The surface covered by this nanobody belongs to the cell wall surface anchor family domain protein of Clostridioides difficile. It is a patch of helix and adjoining loop, where exposed lysines lie near small and greasy side chains. A good partner therefore has to meet positive charge, shallow packing surfaces and open backbone at once. Every structure and every verdict on binding below was computed, not measured, and whether any of these designs really binds is unknown.

Target sequence: MKNLSKKAVILSLSLVVVSPLVHKINAQDIEKNREVRYETRKANNLENMTMEEAFPDENFRKVICDKLSILDDGNPIGISQKAIIESTKGLTLGSKSIKNLSGINYFIGLENFSCRGNNLTSLDLSSNINLKELYCNENQLTSLDLSNNRELTTLHCGENNLTT
Starting nanobody: QVQLQESGGGLVQAGGSLRLSCAASGTIVSLNVMGWYRQAPGKQREWVAGITTEGNKAYADFVKGRFTISRDNAKNTVFLQMNSLKPEDTAVYYCNRIIAGSNGELEPWGKGTQVTVSS

The predicted pose of the binder on its target:
């Protein structure tokens, strides 16, 4: 009854995550991170947006509409849908042919995120400050800035085009 | 069609607890994003809580931390556990499917269940 121990898995992944985060954090980055958090909370106004405006990528939008039972009919996103999006802690978008994750910034409560196996060339998670687990492997990312994701303990970013 | 029967309301003192139930027919609770709403006299109906098909839960700012939404798929029933009740929570409570986007074509509403919180 000794499958993967939680301790051993966490230790291995934590070493990978800690190294990148330590090299990117300094006093100016901390201050910038605080300002970005503040602006993100202030500017998040889904109630005035349609699903197409909030999630421009058709494949991403389709998955969100399916998961949240939202009709993509041009009407504004309602207050309950906004609250559900902002309170979502886990989101799995594996193998959906997504090219653009604009709209992921509205998932401000997100802790566990997988976008594995998509067609992403960039990934902006600066608004997802509660993120603890990220699976972004099997994309075409050329860079990955996780300086605002200071709670990450698990990162899978293999099979991309990362140079650093 | 869809029919919703809310129950479990009543009179309770401030700080008390109630558990609301919503029995549904004509829809499958586990296949819909389900929600609780409330309406006080002279006010618009307002969203209180939601639960997604995947079990993600969300709450309006005014009730987060005090209320818990849940469901029992075998009974096709949604629940709202309400703790630390305040007089401003006094309202008729309704459950329904959360259907956004369309013109809000009126979903059938149940009769609701009255919650009265005395101070």
């Amino acid at each position: 009854m000794k499958n993967l121990s939680k301790k051993a898995v966490i230790l291995s992944l934590s070493l990978v995550v800690v190294s990148p985060l330590v090299h990117k954090i300094n006093a100016q980055d901390i201050e910038k991170n605080r300002e970005v958090r503040y602006e993100t909370r202030k500017a998040n106004n889904l109630e005035n947006m349609t699903m197409e405006e909030a999630f421009p990528d058709e494949n991403f939008r389709k998955v969100i509409c399916d998961k949240l039972s939202i009709l993509d009919d041009g009407n504004p996103i309602g207050i309950s849908q906004k609250a559900i999006i902002e309170s979502t802690k886990g989101l799995t978008l594996g193998s959906k042919s997504i090219k653009n994750l604009s709209g992921i910034n509205y998932f401000i409560g997100l802790e566990n995120f997988s976008c594995r196996g998509n067609n992403l060339t960039s990934l902006d998670l600066s608004s997802n400050i509660n993120l603890k687990e990220l699976y972004c492997n099997e994309n075409q990312l050329t860079s990955l800035d996780l300086s605002n994701n200071r709670e990450l303990t698990t990162l899978h970013c293999g099979e991309n085009n990362l140079t650093t | 069609q869809v029919q919703l029967q809310e129950s479990g309301g009543g009179l309770v003192q401030a700080g008390g607890s109630l558990r609301l139930s919503c029995a549904a027919s004509g829809t499958i609770v586990s296949l819909n994003v389900m929600g609780w709403y409330r309406q006080a006299p002279g006010k618009q109906r307002e969203w209180v809580a939601g639960i997604t098909t995947e079990g993600n839960k969300a709450y309006a700012d005014f009730v987060k931390g005090r209320f818990t939404i849940s469901r029992d798929n075998a009974k096709n029933t949604v629940f709202l556990q309400m703790n630390s009740l305040k007089p401003e929570d006094t309202a008729v409570y309704y459950c329904n499917r959360i259907i956004a986007g369309s013109n809000g074509e009126l979903e059938p509403w149940g009769k609701g269940t009255q919650v009265t919180v005395s101070s």

Residues are numbered sequentially along each chain, not by an antibody scheme. In the starting model, CDR1 contributed Val33, which packed on target Leu68 and Ser69. From CDR2, Glu54 formed a salt bridge with target Lys67, and Ala58 packed on target Ala83 and Ile84. Framework Trp47 lay against target Ser80 and Ala83. In CDR3, Ile98 packed on target Ser80, Ala100 on target Gln81, and the backbone of Gly101 hydrogen-bonded to target Asn75. This was the first reference; each design below was compared with the reference of its moment.

## Design 1: Glu54 and Tyr59

The edits, both in CDR2, were glutamate 54 to aspartate and tyrosine 59 to asparagine. The double variant looked like a worse binder than the reference, by prediction, and was dropped. Glu54 had paired with target Lys67, while Tyr59 had only grazed target Ala83. The variant gave no reliable model, so its new contacts could not be read. Aspartate keeps the charge but is shorter, which may have weakened its reach to the lysine.

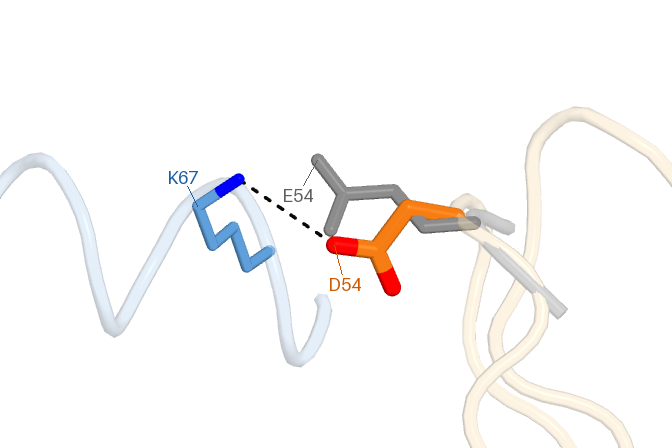
Close-up of glutamate 54 to aspartate, with the old side chain in gray, the new one in orange and target Lys67 in blue. Throughout, dashed lines are the polar contacts of just the one model drawn; the text goes by what most predictions agree on, which may be fewer bonds.

## Design 2: Asn32 and Ala58

Here asparagine 32 in CDR1 became tyrosine, and alanine 58 in CDR2 became valine. The variant's grip on the target was predicted to loosen, and the reference stayed. Asn32 had made no lasting contact, whereas Ala58 had packed on target Ala83 and Ile84. The modelled pose was too uncertain to show what replaced them. Valine is bulkier than alanine and may have crowded that packing.

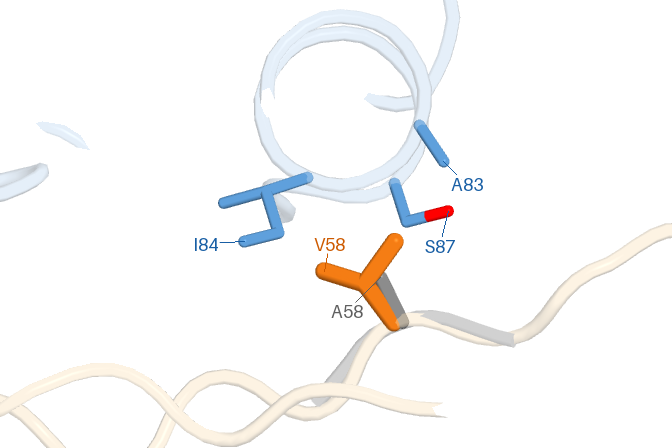
Close-up of alanine 58 to valine, laid onto the earlier design's pose, with target Ala83, Ile84 and Ser87.

## Design 3: Glu54 and Gly101

This design combined glutamate 54 to glutamine in CDR2 with glycine 101 to glutamate in CDR3. Together the edits likely disfavored complex formation, according to the models, and were not kept. The reference had the salt bridge from Glu54 to target Lys67 and the hydrogen bond from Gly101's backbone to target Asn75. Neither could be traced in the variant, whose placement was unreliable. Glutamine is neutral and cannot form a salt bridge, a plausible part of the loss.

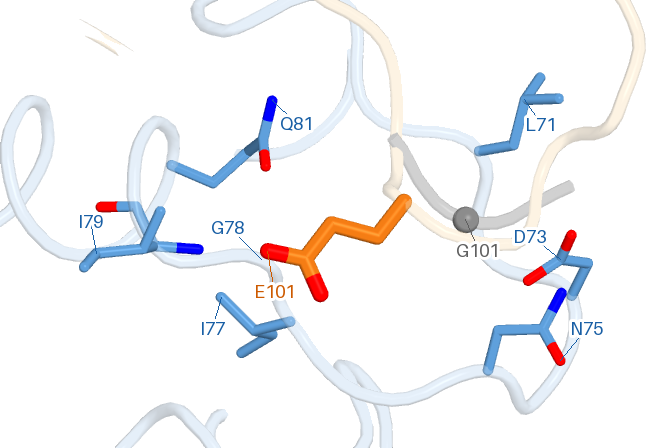
Close-up of glycine 101 to glutamate, laid onto the earlier design's pose, with target Leu71, Asp73, Asn75, Ile77, Gly78, Ile79 and Gln81.

## Design 4: Ala58 and Asn103

Alanine 58 to valine returned, now with asparagine 103 to proline in CDR3. This pair, too, looked like a worse binder than the reference in the predictions, so the reference held. Ala58 had its packing on target Ala83 and Ile84; Asn103 had merely brushed target Asp73 and Asn75. With no trustworthy pose for the variant, the contacts cannot divide the blame, though added bulk at 58 remains a possible cause.

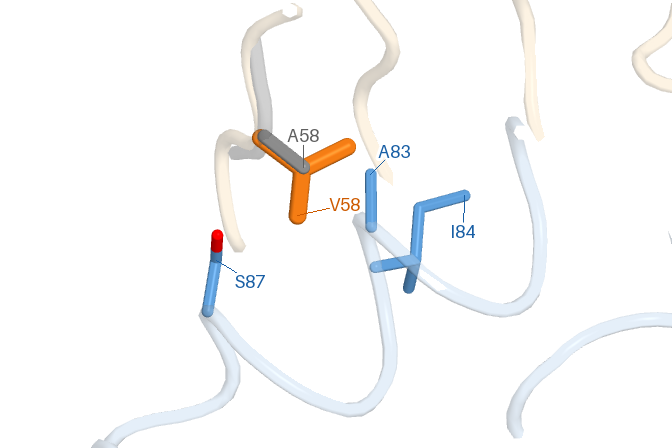
Close-up of alanine 58 to valine, laid onto the earlier design's pose, with target Ala83, Ile84 and Ser87.

## Design 5: Thr53 and Ala100

The edits were threonine 53 to isoleucine in CDR2 and alanine 100 to asparagine in CDR3. The variant's grip was predicted to tighten by a large margin, and it became the new reference. Thr53 had scarcely met target Lys67, and Ile53 made no steady contact. Ala100 had packed only on target Gln81. Asn100 packed on target Ile70, Ile77 and Gln81, its side chain hydrogen-bonded to the backbone of target Pro76 and Gly78, and its backbone bonded to that of target Ser69 and Leu71. The side chain of binder Asn32 also gained a hydrogen bond to the backbone of target Asp66. Asparagine's polar side chain can form hydrogen bonds that alanine's cannot, which probably helped, although Ile53 was never tested apart.

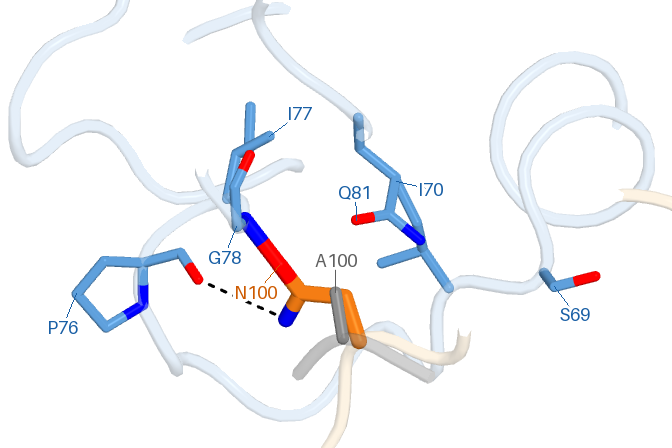
Close-up of alanine 100 to asparagine, with target Ser69, Ile70, Pro76, Ile77, Gly78 and Gln81.

## Design 6: Val33 and Glu54

On this new reference, valine 33 in CDR1 became methionine and glutamate 54 in CDR2 became aspartate. The pair likely disfavored complex formation, with a large predicted loss, and was set aside. Val33 had packed on target Leu68 and Ser69; Met33 packed on Ser69 and Ile84. Asp54 only skimmed target Lys67, where Glu54 had held a salt bridge. The whole pose shifted, costing Asn32 its bond to target Asp66 and Asn56 its packing on target Thr88. Asn100 exchanged its backbone pairing with target Ser69 for a side-chain hydrogen bond to the backbone of Leu71. The shorter acid may explain the weaker lysine contact, but not necessarily the shift.

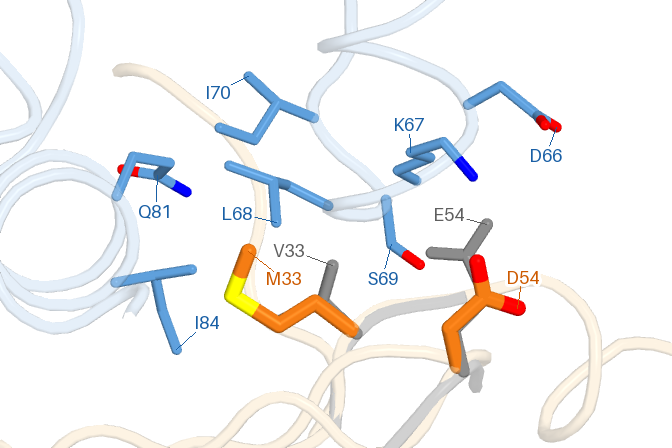
Close-up of valine 33 to methionine and glutamate 54 to aspartate, the old binder laid onto the new pose, with target Asp66, Lys67, Leu68, Ser69, Ile70, Gln81 and Ile84.

## Design 7: Asn56 and Ile99

Asparagine 56 in CDR2 was changed to arginine, and isoleucine 99 in CDR3 to threonine. The variant looked like a far worse binder than the reference, by prediction, and was discarded. Asn56 had packed on target Thr88, with its side chain hydrogen-bonded to the backbone of target Lys89. Ile99 had touched target Ser69 and Gln81 only lightly. The variant's contacts could not be modelled dependably. Arginine puts a positive charge near Lys89, so repulsion is a reasonable suspicion.

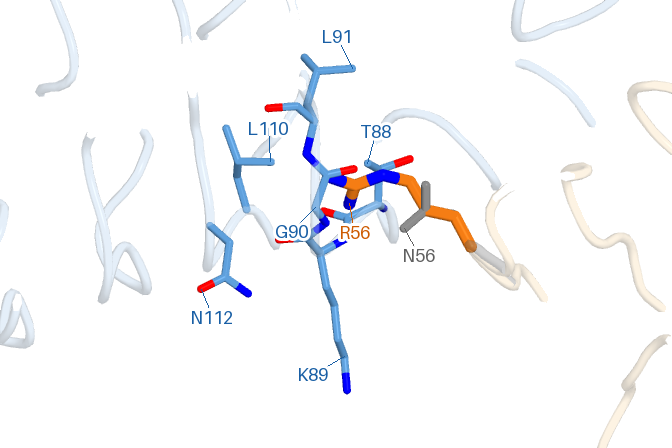
Close-up of asparagine 56 to arginine, laid onto the earlier design's pose, with target Thr88, Lys89, Gly90, Leu91, Leu110 and Asn112.

## Design 8: Glu54 and Ile99

Glutamate 54 to aspartate was paired with isoleucine 99 to serine. The predicted grip on the target loosened, and the reference was retained. Asp54 lost the steady contact with target Lys67, consistent with its shorter side chain. Ser99 still touched target Ser69 and Gln81 lightly, and now Leu71 as well. Ile98 gained packing on target Ile84, but Asn100 gave up its bonds to Ser69 and Pro76 and its packing on Ile77, gaining only a side-chain bond to Leu71's backbone.

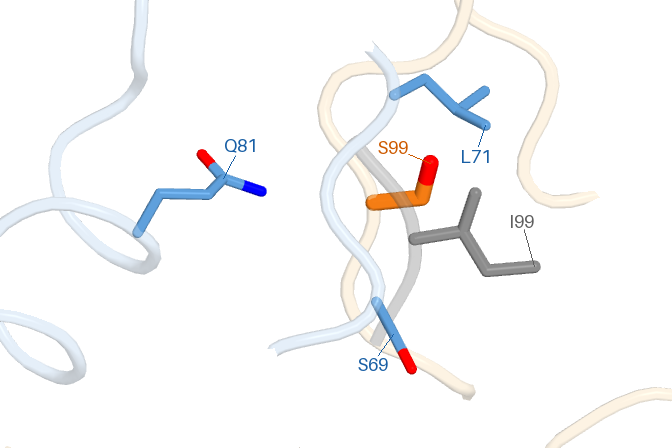
Close-up of isoleucine 99 to serine, with target Ser69, Leu71 and Gln81.

## Design 9: Lys57 and Asn100

Lysine 57 in CDR2 became isoleucine, and asparagine 100 in CDR3 went back to alanine. This combination likely disfavored complex formation in the models, leaving the reference in place. At 57, either side chain only grazed target Ser87. Ala100 still packed on target Ile70 and Gln81 but lost Ile77 and all of Asn100's hydrogen bonds, and Ile98 came away from target Ser80. The loss of asparagine's polar group is the likelier reason, though the edits were not separated.

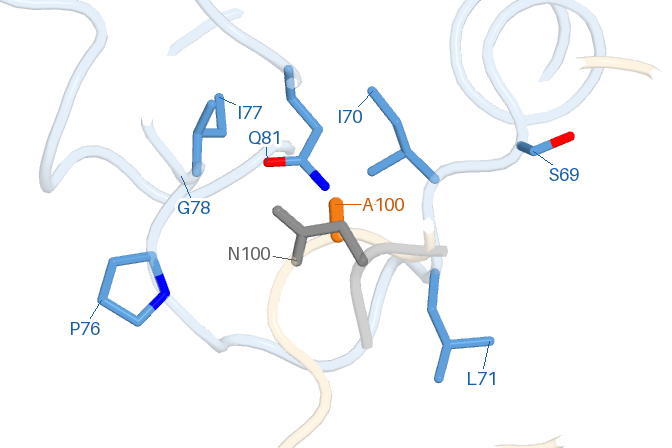
Close-up of asparagine 100 to alanine, with target Ser69, Ile70, Leu71, Pro76, Ile77, Gly78 and Gln81.

## Design 10: Ala58 and Ser102

Alanine 58 to valine was tried on this reference, with serine 102 to tyrosine in CDR3. The variant looked like a much worse binder than the reference, again by prediction, and was rejected. Ala58 had packed on target Ala83 and Ile84, and Ser102's backbone had hydrogen-bonded to target Asp73. The variant's pose was not dependable enough to follow either contact. Both new side chains are larger, so crowding is possible at either site.

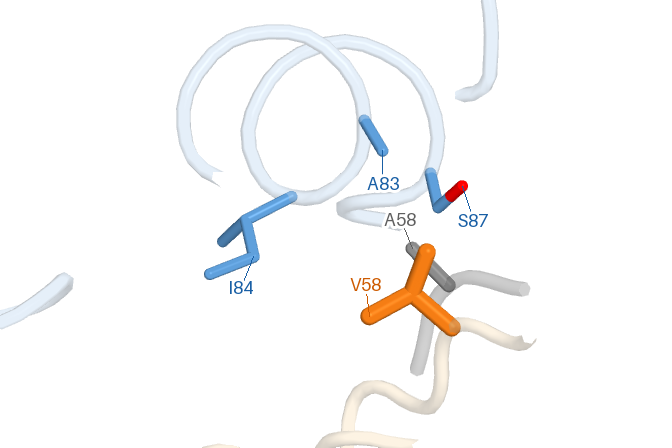
Close-up of alanine 58 to valine, with target Ala83, Ile84 and Ser87.

## Design 11: Thr52 and Asn56

Two CDR2 edits came together: threonine 52 to glutamate and asparagine 56 to leucine. The predicted grip loosened greatly, and the reference stood. Thr52 had lightly touched target Lys67, Leu68 and Ile84, while Asn56 had packed on Thr88 and bonded to the backbone of Lys89. No credible arrangement emerged for the variant. Leucine's side chain cannot hydrogen-bond, so that link to Lys89 would be lost.

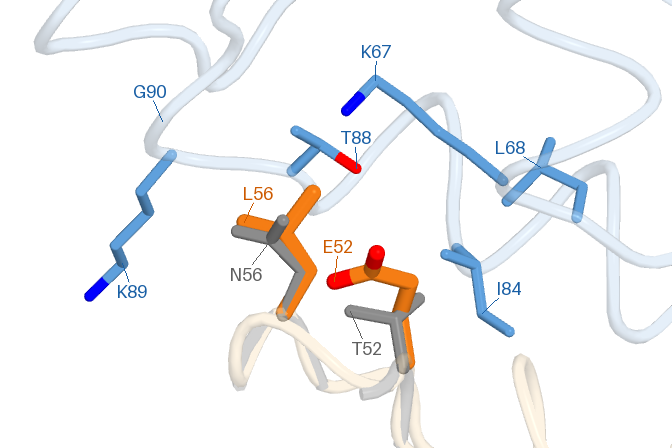
Close-up of asparagine 56 to leucine and threonine 52 to glutamate, laid onto the earlier design's pose, with target Lys67, Leu68, Ile84, Thr88, Lys89 and Gly90.

## Design 12: Glu54 and Ile98

Glutamate 54 to glutamine was joined by isoleucine 98 to phenylalanine in CDR3. The pair likely disfavored complex formation, with a large computed penalty, and went no further. Glu54 had its salt bridge with target Lys67, and Ile98 packed on target Ser80. The new contacts were unresolved. Glutamine's missing charge offers one explanation; phenylalanine's part is unclear.

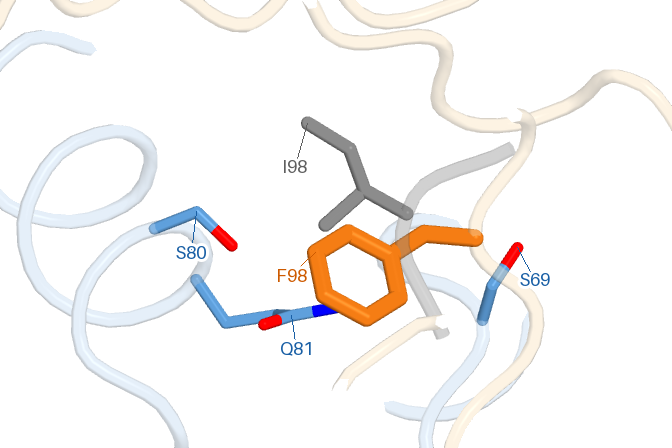
Close-up of isoleucine 98 to phenylalanine, laid onto the earlier design's pose, with target Ser69, Ser80 and Gln81.

## Design 13: Val33 and Ser102

Valine 33 became threonine, and serine 102 became threonine. The variant looked like a far worse binder than the reference in the predictions, and was left behind. Val33's packing on target Leu68 and Ser69 gave way to hydrogen bonds: Thr33's side chain to the backbone of Leu68, and its own backbone to Ser69. Thr102 merely brushed target Asn75, without Ser102's backbone bond to Asp73. The pose also moved, and Asn32 and Asn100 lost contacts with Asp66, Ser69 and Ile70. Threonine is more polar than valine, and its new bonds evidently did not offset the other losses.

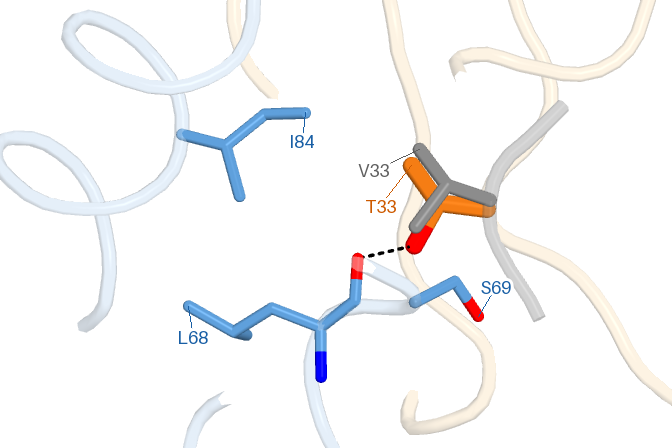
Close-up of valine 33 to threonine, the old binder laid onto the new pose, with target Leu68, Ser69 and Ile84.

## Design 14: Asn56 and Ile98

The edits were asparagine 56 to aspartate in CDR2 and isoleucine 98 to leucine in CDR3. The variant's grip was predicted to tighten, a clear gain, and it became the new reference. Asp56 kept the packing on target Thr88 and the side-chain bond to Lys89's backbone, and added packing on Lys89 itself. Leu98 packed on target Ser80, Gln81 and Ile84, where Ile98 had met only Ser80. Ser30 gained a hydrogen bond to target Ser69, Val33 packed on Ile84, and Lys57's backbone bonded to Ser87. Asn100 lost its contacts with Ser69, Ile70 and Pro76. Aspartate's negative charge suits the neighborhood of a lysine, but its share cannot be separated from leucine's.

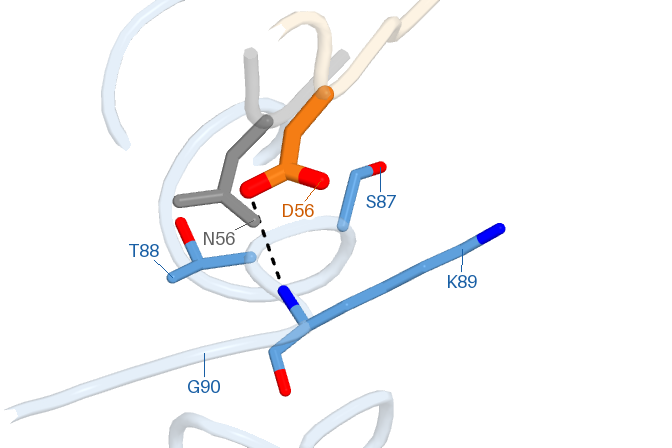
Close-up of asparagine 56 to aspartate, with target Ser87, Thr88, Lys89 and Gly90.

## Design 15: Asn100 and Leu106

Asparagine 100 to alanine was repeated on the latest reference, with leucine 106 to proline, also in CDR3. Together they likely disfavored complex formation, by a wide predicted margin, and were not adopted. Asn100 had packed on target Gln81; Ala100 only grazed Gln81 and Leu71. Residue 106 had no steady target contact before or after. The pose shifted, and these contacts alone do not explain so large a drop.

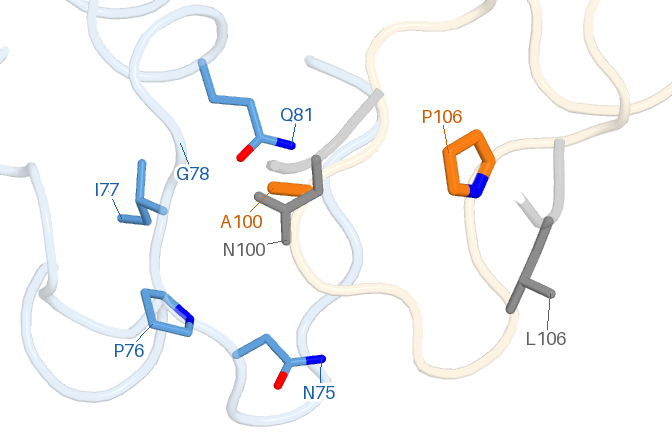
Close-up of asparagine 100 to alanine and leucine 106 to proline, with target Asn75, Pro76, Ile77, Gly78 and Gln81.

## Design 16: Gly50 and Lys57

Glycine 50 became tyrosine and lysine 57 became glutamine, both in CDR2. This variant looked like a far worse binder than the reference, as modelled, and the reference survived. Gly50 had just touched target Ile84, and Lys57's backbone had hydrogen-bonded to target Ser87. No firm pose was available for the variant. Tyrosine is vastly larger than glycine and may not have fitted so close to the target.

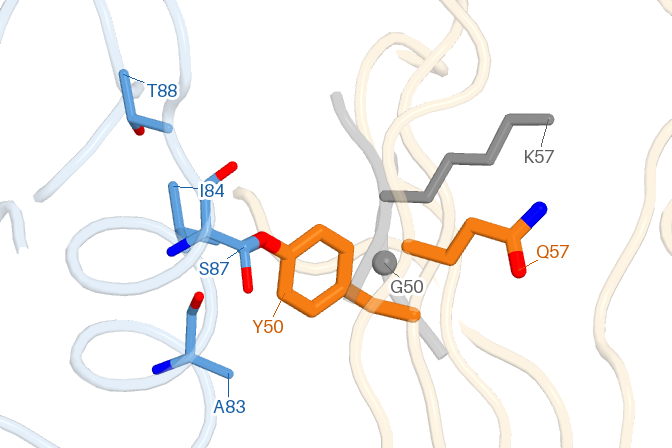
Close-up of glycine 50 to tyrosine and lysine 57 to glutamine, with target Ala83, Ile84, Ser87 and Thr88.

## The final design and what this target wants

The best design overall was the one carrying isoleucine 53, aspartate 56, leucine 98 and asparagine 100. It was predicted to bind far better than the starting nanobody, with moderate confidence in its modelled interface.

Final nanobody: QVQLQESGGGLVQAGGSLRLSCAASGTIVSLNVMGWYRQAPGKQREWVAGITIEGDKAYADFVKGRFTISRDNAKNTVFLQMNSLKPEDTAVYYCNRLINGSNGELEPWGKGTQVTVSS

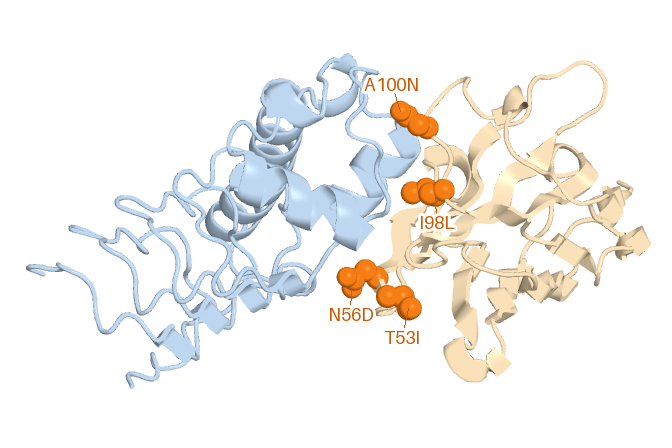
The whole final complex, with the target in pale blue, the binder in pale orange and the side chains that differ from the start as orange spheres.

The predictions favored a binder that answered the target's lysines with acids. Position 54 called for glutamate, opposite Lys67: aspartate and glutamine fared worse each time, though always beside another edit. Position 56 favored aspartate near Lys89, while arginine and leucine there belonged to much weaker designs.

Between these charges, the surface favored side chains of modest size. Alanine 58 suited target Ala83 and Ile84, and valine accompanied a loss in every pairing. Valine 33 did better than methionine or threonine, and leucine 98 reached Ser80, Gln81 and Ile84, whereas phenylalanine came with a large loss. Trp47 added packing on Ser80 and Ala83 throughout its modelled role in the start and final designs.

At position 100, asparagine was favored over alanine, although its hydrogen bonds in the earlier reference had largely given way to packing on Gln81 by the end. Asn32 was worth keeping for its side-chain bond to the backbone of Asp66, as was Lys57, whose backbone met Ser87.

The predictions advise against adding positive charge near Lys89, removing the acid opposite Lys67, or putting bulk at positions 50 and 58. Because every design changed two residues at once, these remain leanings for each position, not isolated effects.